# Nanobody mutations against an Acinetobacter BLUF domain-containing protein

Target, a BLUF domain-containing protein from Acinetobacter: MMFQLCYVSTSASSENEILMDLRDILGEARDFNVQHDITGVLYFADKYFFQCLEGDEDAIKILYEKLKNDKRHYELRNFQPKTIQTAHFSKWAMKYVNRSGDVHDYFKSLGLDGFQPYELKDEEIDHFLVKLYELNADQV

Starting nanobody, numbered sequentially along the chain: QVQLVESGGGLVQAGGSLRLSCAASGSVFSNADVGWYRQAPGKQRELVAAISSDGSADYADSVKGRFTLSRDNAKNTVYLQMNSLKPEDTAVYYCNVIADHEYWGQGTQVTVSS

Modelled complex:
Amino acid sequence: MMFQLCYVSTSASSENEILMDLRDILGEARDFNVQHDITGVLYFADKYFFQCLEGDEDAIKILYEKLKNDKRHYELRNFQPKTIQTAHFSKWAMKYVNRSGDVHDYFKSLGLDGFQPYELKDEEIDHFLVKLYELNADQV
Amino acid sequence: QVQLVESGGGLVQAGGSLRLSCAASGSVFSNADVGWYRQAPGKQRELVAAISSDGSADYADSVKGRFTLSRDNAKNTVYLQMNSLKPEDTAVYYCNVIADHEYWGQGTQVTVSS
């Protein structure tokens, strides 16, 4: 059995620095997650992050406390944590997905104007994770 | 599997220009975020510039105004235009793609003589 924690936050990076800060964030996240057997996904668009973390409950709670203190984002809000049988993102220490038309369309189907992750309800999370899993973030 | 091939490096006099290319193998490059790093002998690798899938780009302070990134998604290629080159720009330049995993090219040498 595995713990799943999803959260949203707002990037504190300036628009002239966000792409470079993202690369630092991803490198740090991937290193930490490999060391602690954490897997997940990170989506970034329109200054907002959505992240899903899957793994050991104690490890994820420690990581989340570190994320709360990371000055590169603010206004963190987590969704209801869950116990899951199988990780959705087991292939990745952190799958990265940037702006996608499929995500935009998913939010429009919810009555929202594009990616507005603070407006997601707990019951909408599982379907959003399926969308993120299906995206080919690198089809090169 | 993703393969990245850098080209366009070489020897140039200070004040000159070079254009580096990063071509990716595969069917779709249009969704990838691409970065250029450089590493001079004895120094740590540093991020120089990055370009998102929509074409917006960020630059390190040391290259702002001199370097310009662009992408041609039809050719699965990102270009780094380097103008007003200085001896301090001498390094091996690496193309990098972040996605589900992190991918690196083998690098291309840029040497700027005074």

Every structure and every effect on binding described here was predicted by computation, not measured.

## CDR2 and the end of CDR3

The first mutant changed binder Ser53 to Tyr and Asp58 to His, and it was a far poorer predicted binder than the starting design. In CDR2, Asp58 had rested against target Asn16, Glu17, Leu19 and Met20 and hydrogen-bonded to the backbone of Ile18 and Leu19, where a helix begins. Ser53 had only grazed target Asn98. The mutant could not be placed reliably. A histidine ring may fit the start of that helix poorly, but the tyrosine could also have been responsible.

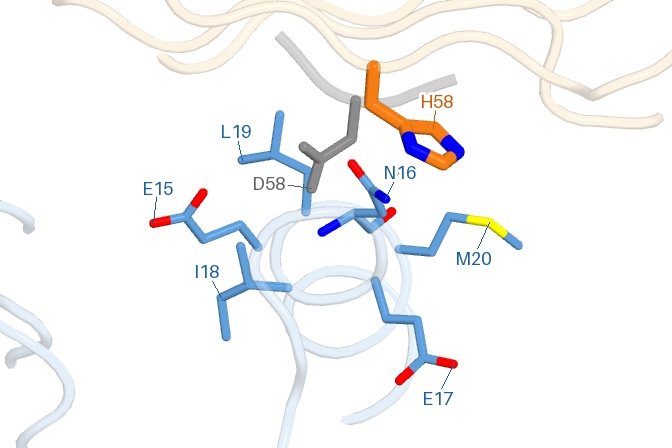
Binder Asp58 to His beside target Glu15 through Met20, with the old side chain gray, the new one orange and target residues blue. Here and below, any dashes link polar atoms that lie close in one sampled model; only those that persist from model to model count as bonds in the text.

Mutating binder Tyr103 to Glu also brought a large predicted loss, leaving the starting design as the incumbent. This CDR3 tyrosine had made only slight contact with target Asp138, and no dependable pose emerged for the mutant. The new carboxylate may have repelled Asp138, or the ring may have been supporting the binder's own loop.

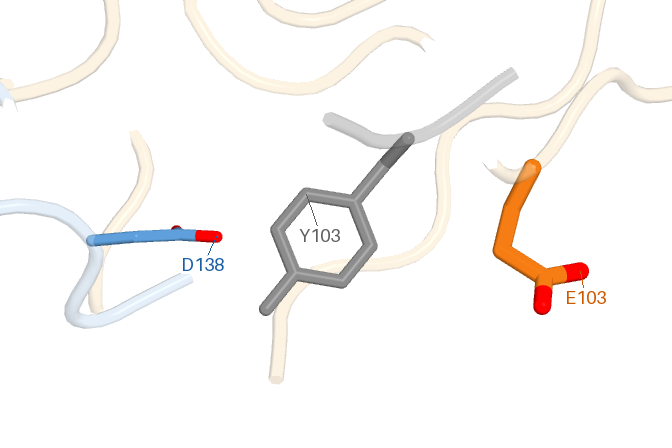
Binder Tyr103 to Glu near target Asp138, with the mutant overlaid on the earlier pose.

## CDR1 and the target's C-terminal tail

Binder Phe29 to Arg increased predicted affinity, and this mutant became the incumbent. The phenylalanine had lain against target Val140, whereas the arginine lay against Asp138 and formed a salt bridge with it. Pairing with the acidic tail apparently outweighed the hydrophobic contact given up, which included that of binder Val2 with target Val140.

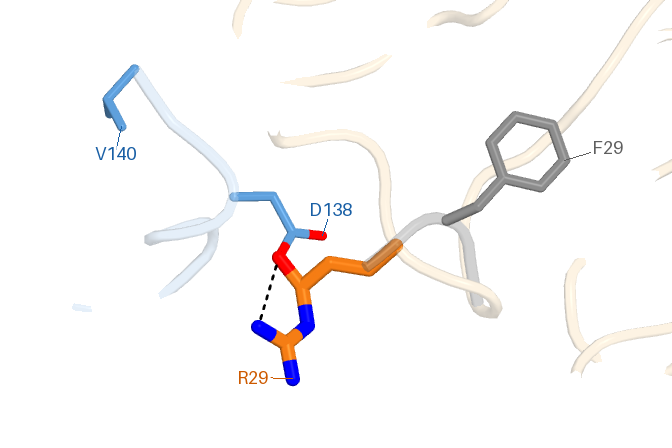
Binder Phe29 to Arg with target Asp138 and Val140.

Changing binder Arg29 to Tyr together with Asp33 to Asn made predicted binding far weaker. In the incumbent, Arg29 had paired with target Asp138, while Asp33 had hydrogen-bonded to target Tyr96 and Asn98 and made a backbone hydrogen bond with Arg23. Tyrosine cannot keep the salt bridge, and asparagine exchanges an acceptor oxygen for a donor group. Either could have mattered, and the mutant's placement was too uncertain to interpret.

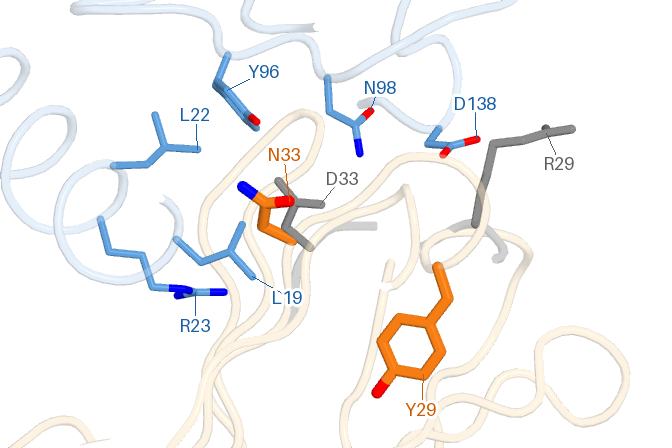
Binder Arg29 to Tyr and Asp33 to Asn overlaid on the earlier pose, near target Arg23, Tyr96, Asn98 and Asp138.

## CDR2 at the start of the target helix

The mutant combining binder Asp54 to Glu with Asp58 to Asn was a better predicted binder, and both mutations were carried forward. Asp54 had lacked a steady partner, but the longer glutamate reached target Arg99 to form a salt bridge. Asn58 preserved the aspartate's contacts and added a hydrogen bond to the backbone of target Glu15, plausibly because an amide can donate as well as accept. Binder Asp33 lost its hydrogen bond to target Tyr96. Neither mutation was tested alone, so the gain belonged to the pair.

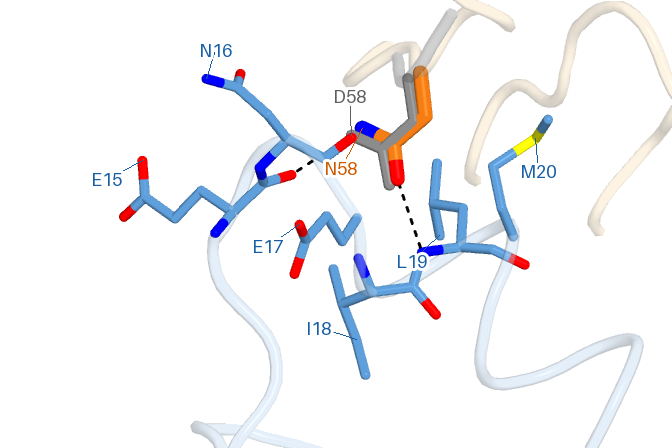
Binder Asp58 to Asn beside target Glu15 through Met20.

Binder Ser56 to Leu gave a further predicted gain and joined the incumbent. Serine had brushed target Leu19, and leucine extended that light contact to Glu15 and Ile18. Elsewhere, binder Asp33 gained a backbone hydrogen bond with target Asn98. A nonpolar side chain may suit the neighborhood of Ile18 and Leu19, although such faint contacts explained the result only weakly.

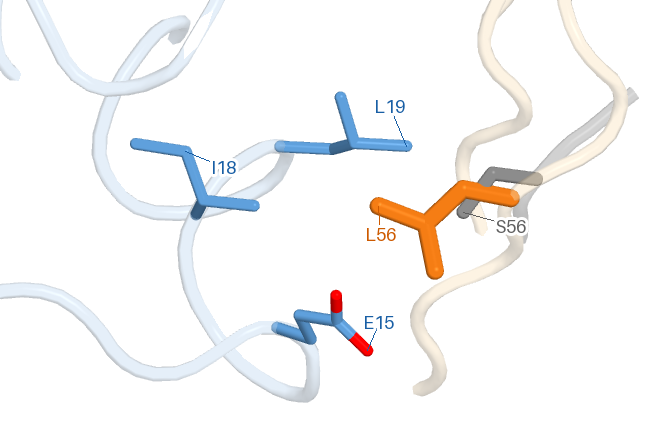
Binder Ser56 to Leu with target Glu15, Ile18 and Leu19.

## CDR3 and CDR1 around target Trp92 and Arg23

Predicted affinity decreased when binder Asp100 was mutated to Ala. In the incumbent, this CDR3 aspartate had sat against target Trp92 and Lys95, with a backbone hydrogen bond to Trp92 and a main-chain pairing with Tyr96. Alanine kept all but the Tyr96 pairing. Binder Asp33 and Ile98 also lost their backbone bonds with target Asn98, and new contacts between binder His101 and target Trp92 apparently did not compensate.

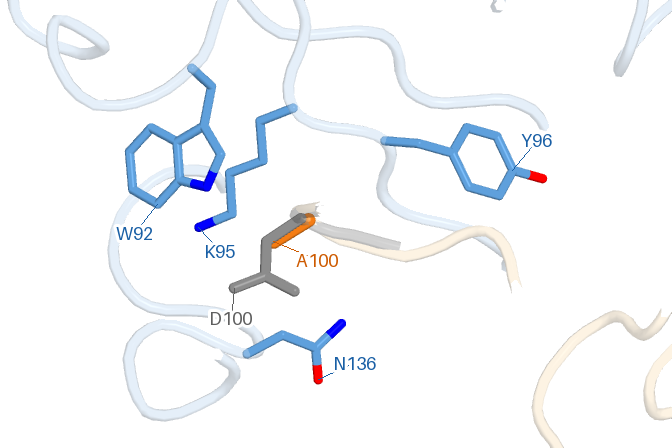
Binder Asp100 to Ala with target Trp92, Lys95, Tyr96 and Asn136.

Binder Val34 to Pro, in CDR1, was disfavored by the calculation. Valine had scarcely reached target Arg23, while proline made a backbone hydrogen bond with it. Binder Asn31 gained a bond with target Asn98, and Asp33 traded its backbone bond with Asn98 for side-chain bonds to Tyr96 and Asn98. However, the backbone links from binder Ile98 to target Asn98 and from binder Asp100 to target Tyr96 disappeared. The rigid proline may have altered how the neighboring CDR3 was seated.

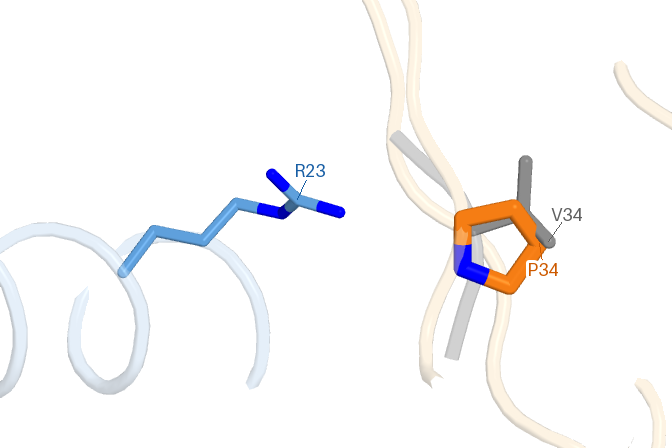
Binder Val34 to Pro beside target Arg23.

With binder Ile98 mutated to Pro, predicted affinity fell steeply. This CDR3 isoleucine had nestled among target Leu22, Arg23, Leu26 and Tyr96 and made a backbone hydrogen bond with Asn98. The calculation found no trustworthy arrangement for the mutant. Proline offers less hydrophobic reach, lacks a backbone NH and restricts the chain, so it probably disturbed both packing and loop shape.

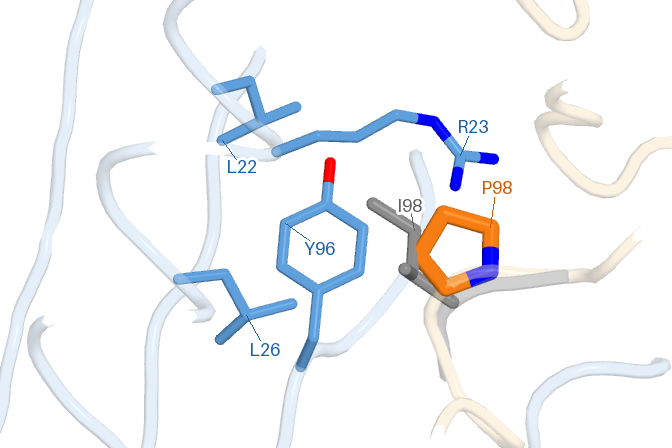
Binder Ile98 to Pro overlaid on the earlier pose, among target Leu22, Arg23, Leu26 and Tyr96.

## Serines facing target Leu19 and the tail

Binder Ser52 to Leu produced a poorer predicted binder than the incumbent. Both side chains lay against target Leu19, so the extra bulk in CDR2 found no new partner. Binder Arg29, Asn31 and His101 picked up contacts with target Arg99, Asn98 and Trp92, respectively. Yet binder Asp33 and Ile98 lost their backbone bonds with target Asn98, as did Asp100 with Tyr96, suggesting that leucine nudged the whole interface.

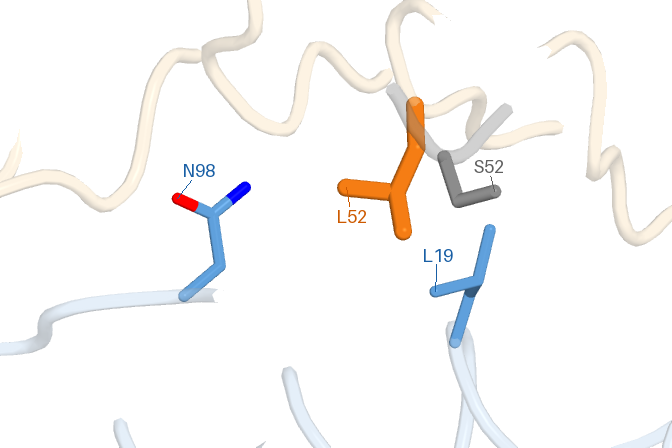
Binder Ser52 to Leu with target Leu19 and Asn98.

Mutating binder Ser27 to Asp weakened predicted binding. The CDR1 serine had skimmed target Ala137 and Asp138, whereas aspartate hydrogen-bonded to Gln139. Binder Asp33 gained a side-chain bond to target Asn98, but the backbone bonds lost in the previous mutant were lost again. An added negative charge near the acidic tail may have shifted the pose.

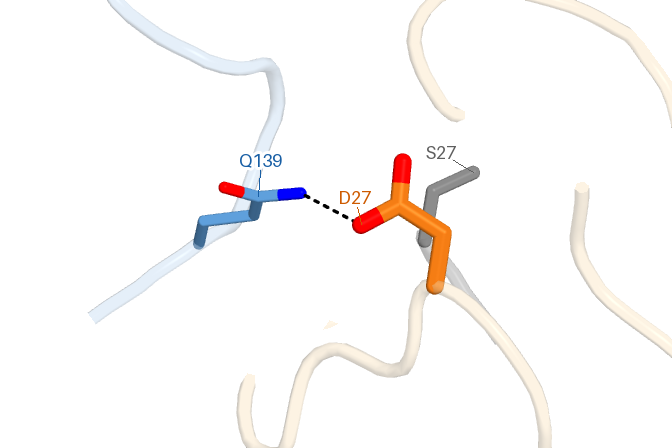
Binder Ser27 to Asp near target Gln139, with the old binder overlaid on the new pose.

## Along the target helix and the Tyr96 segment

Binder Val34 to Trp with Ile98 to Asp resulted in a predicted loss. Tryptophan, like valine, hardly met target Arg23. Asp98 formed a salt bridge with target Arg30 but gave up the isoleucine's packing against Leu22, Arg23, Leu26 and Tyr96. Among other shifts, binder Ala99 lost its backbone bond with target Arg30, and Asp100 no longer rested on Trp92. Lost hydrophobic packing was a likely cause, though the tryptophan's share was not isolated.

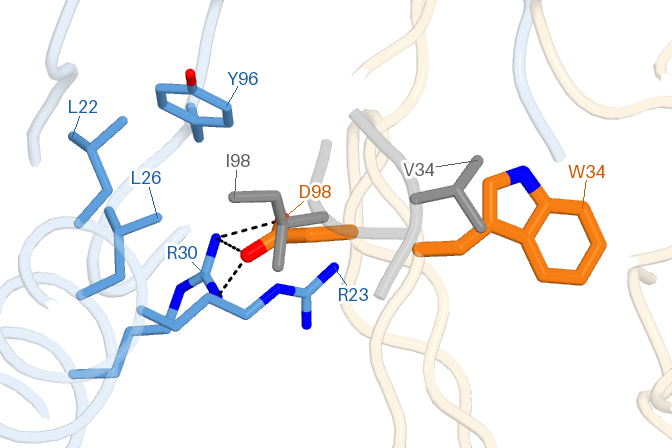
Binder Ile98 to Asp and Val34 to Trp with target Leu22, Arg23, Leu26, Arg30 and Tyr96.

Binder Asn96 to Gln left predicted affinity essentially unchanged and was not kept. The CDR3 asparagine had made both side-chain and backbone hydrogen bonds with target Arg23. Glutamine retained the side-chain bond only, and binder Asp100 lost its backbone bond with target Trp92. Either amide seemed an adequate partner for the arginine.

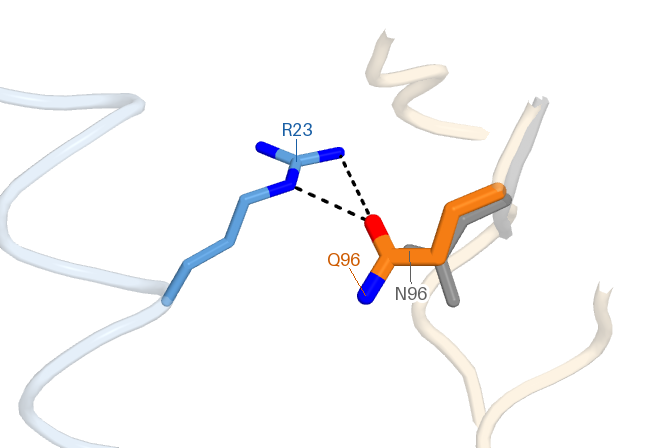
Binder Asn96 to Gln beside target Arg23.

The calculation disfavored binder Asp100 to Tyr. Tyrosine left target Trp92 and spread across Lys95, Val97, Leu135, Asn136 and Ala137, keeping the main-chain pairing with Tyr96. Binder His101 took up contact with Trp92, and backbone bonding with target Arg30 moved from binder Ala99 to Ile98 and Tyr100. As with alanine here, binder Asp33 and Ile98 lost their backbone bonds with target Asn98. Aspartate may therefore have helped position the loop in a way neither replacement did.

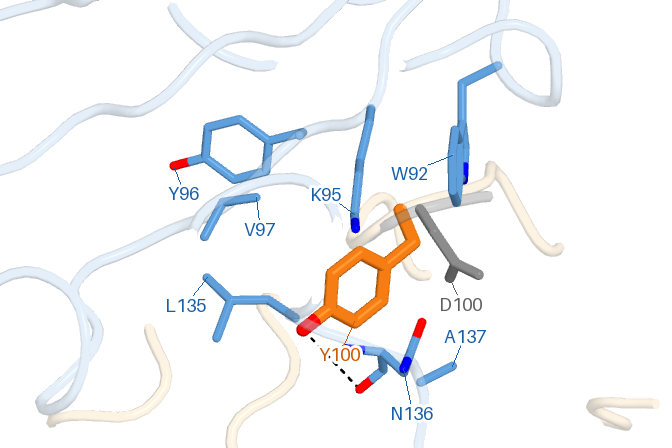
Binder Asp100 to Tyr with target Trp92, Lys95 through Val97, and Leu135 through Ala137.

Binder Ile98 to Ser lowered predicted affinity. Serine hydrogen-bonded to target Arg30 but left the patch of Leu22, Arg23, Leu26 and Tyr96 that isoleucine had covered. Backbone bonds from binder Asp33 to target Asn98 and from binder Asp100 to target Tyr96 also vanished. Consistent with the proline and aspartate mutants, this suggested a need for hydrophobic bulk that a polar link to Arg30 could not meet.

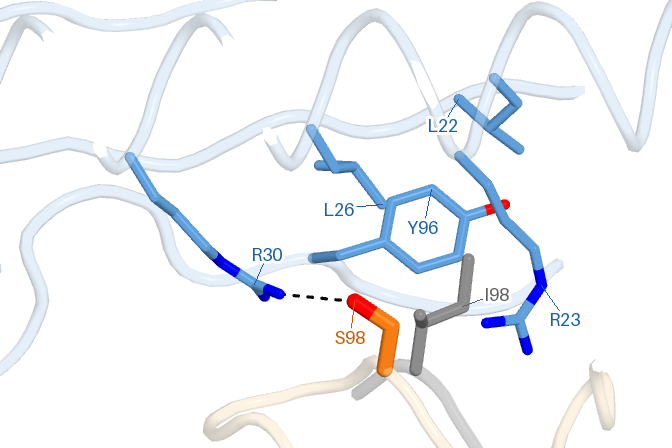
Binder Ile98 to Ser with target Leu22, Arg23, Leu26, Arg30 and Tyr96.

After binder Tyr59 was changed to Phe, predicted binding was about the same, and the incumbent stayed. Both rings made only glancing contact with target Met20, so the hydroxyl at this CDR2 position appeared to contribute little.

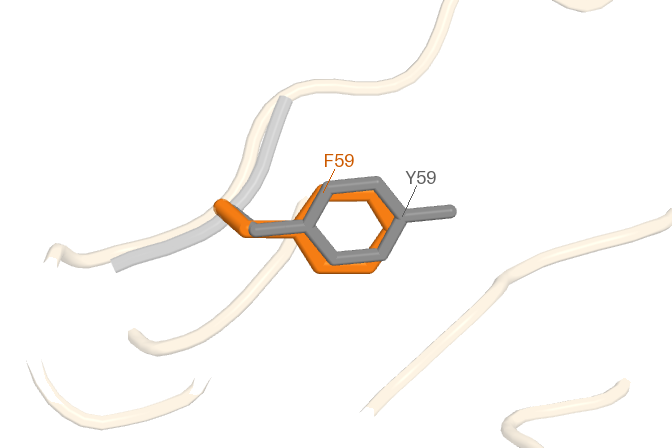
Binder Tyr59 to Phe, with no target residue close enough to be drawn.

## The whole interface

The best design carried Phe29 to Arg, Asp54 to Glu, Ser56 to Leu and Asp58 to Asn. It was a far better predicted binder than the start, with a confidently modelled interface.

Its sequence: QVQLVESGGGLVQAGGSLRLSCAASGSVRSNADVGWYRQAPGKQRELVAAISSEGLANYADSVKGRFTLSRDNAKNTVYLQMNSLKPEDTAVYYCNVIADHEYWGQGTQVTVSS

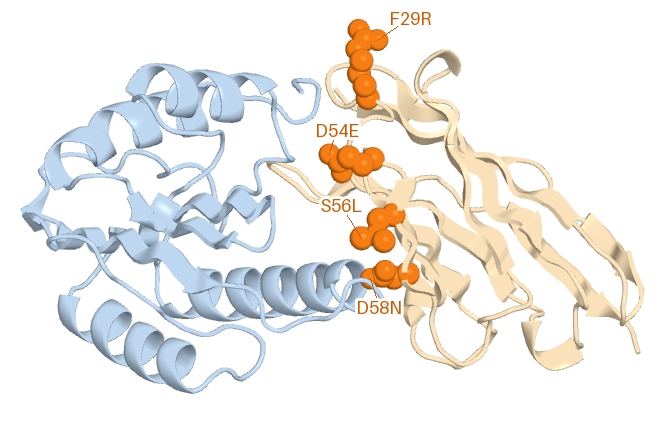
The whole final complex, with the target pale blue, the binder pale orange and side chains that differ from the start as orange spheres.

At the center, the predictions favored a hydrophobic side chain at binder position 98, with isoleucine covering target Leu22, Arg23, Leu26 and Tyr96. Nearby, they accepted either amide at binder 96 against target Arg23 and preferred aspartate at binder 100 against Trp92 and Lys95. Backbone hydrogen bonds tied binder Asp33 and residues 98 to 100 to target Tyr96 and Asn98.

Toward the start of the target helix, binder Leu47 met Met20 and Arg23, while the small Ala50 and Ser52 met Leu19. The calculation favored leucine at binder 56, and Asn58 against the target backbone together with Glu54 reaching target Arg99. It also preferred arginine to phenylalanine at binder 29, although the salt bridge with target Asp138 was not among the final model's contacts.

The predictions argued against proline at binder 34 or 98, a polar residue at 98, extra bulk at 52, and acids at 27 or 103 near the target's tail. New local contacts repeatedly accompanied weaker predicted binding when the backbone bonds with target Tyr96 or Asn98 were disturbed, so the favored design was one that kept that network intact.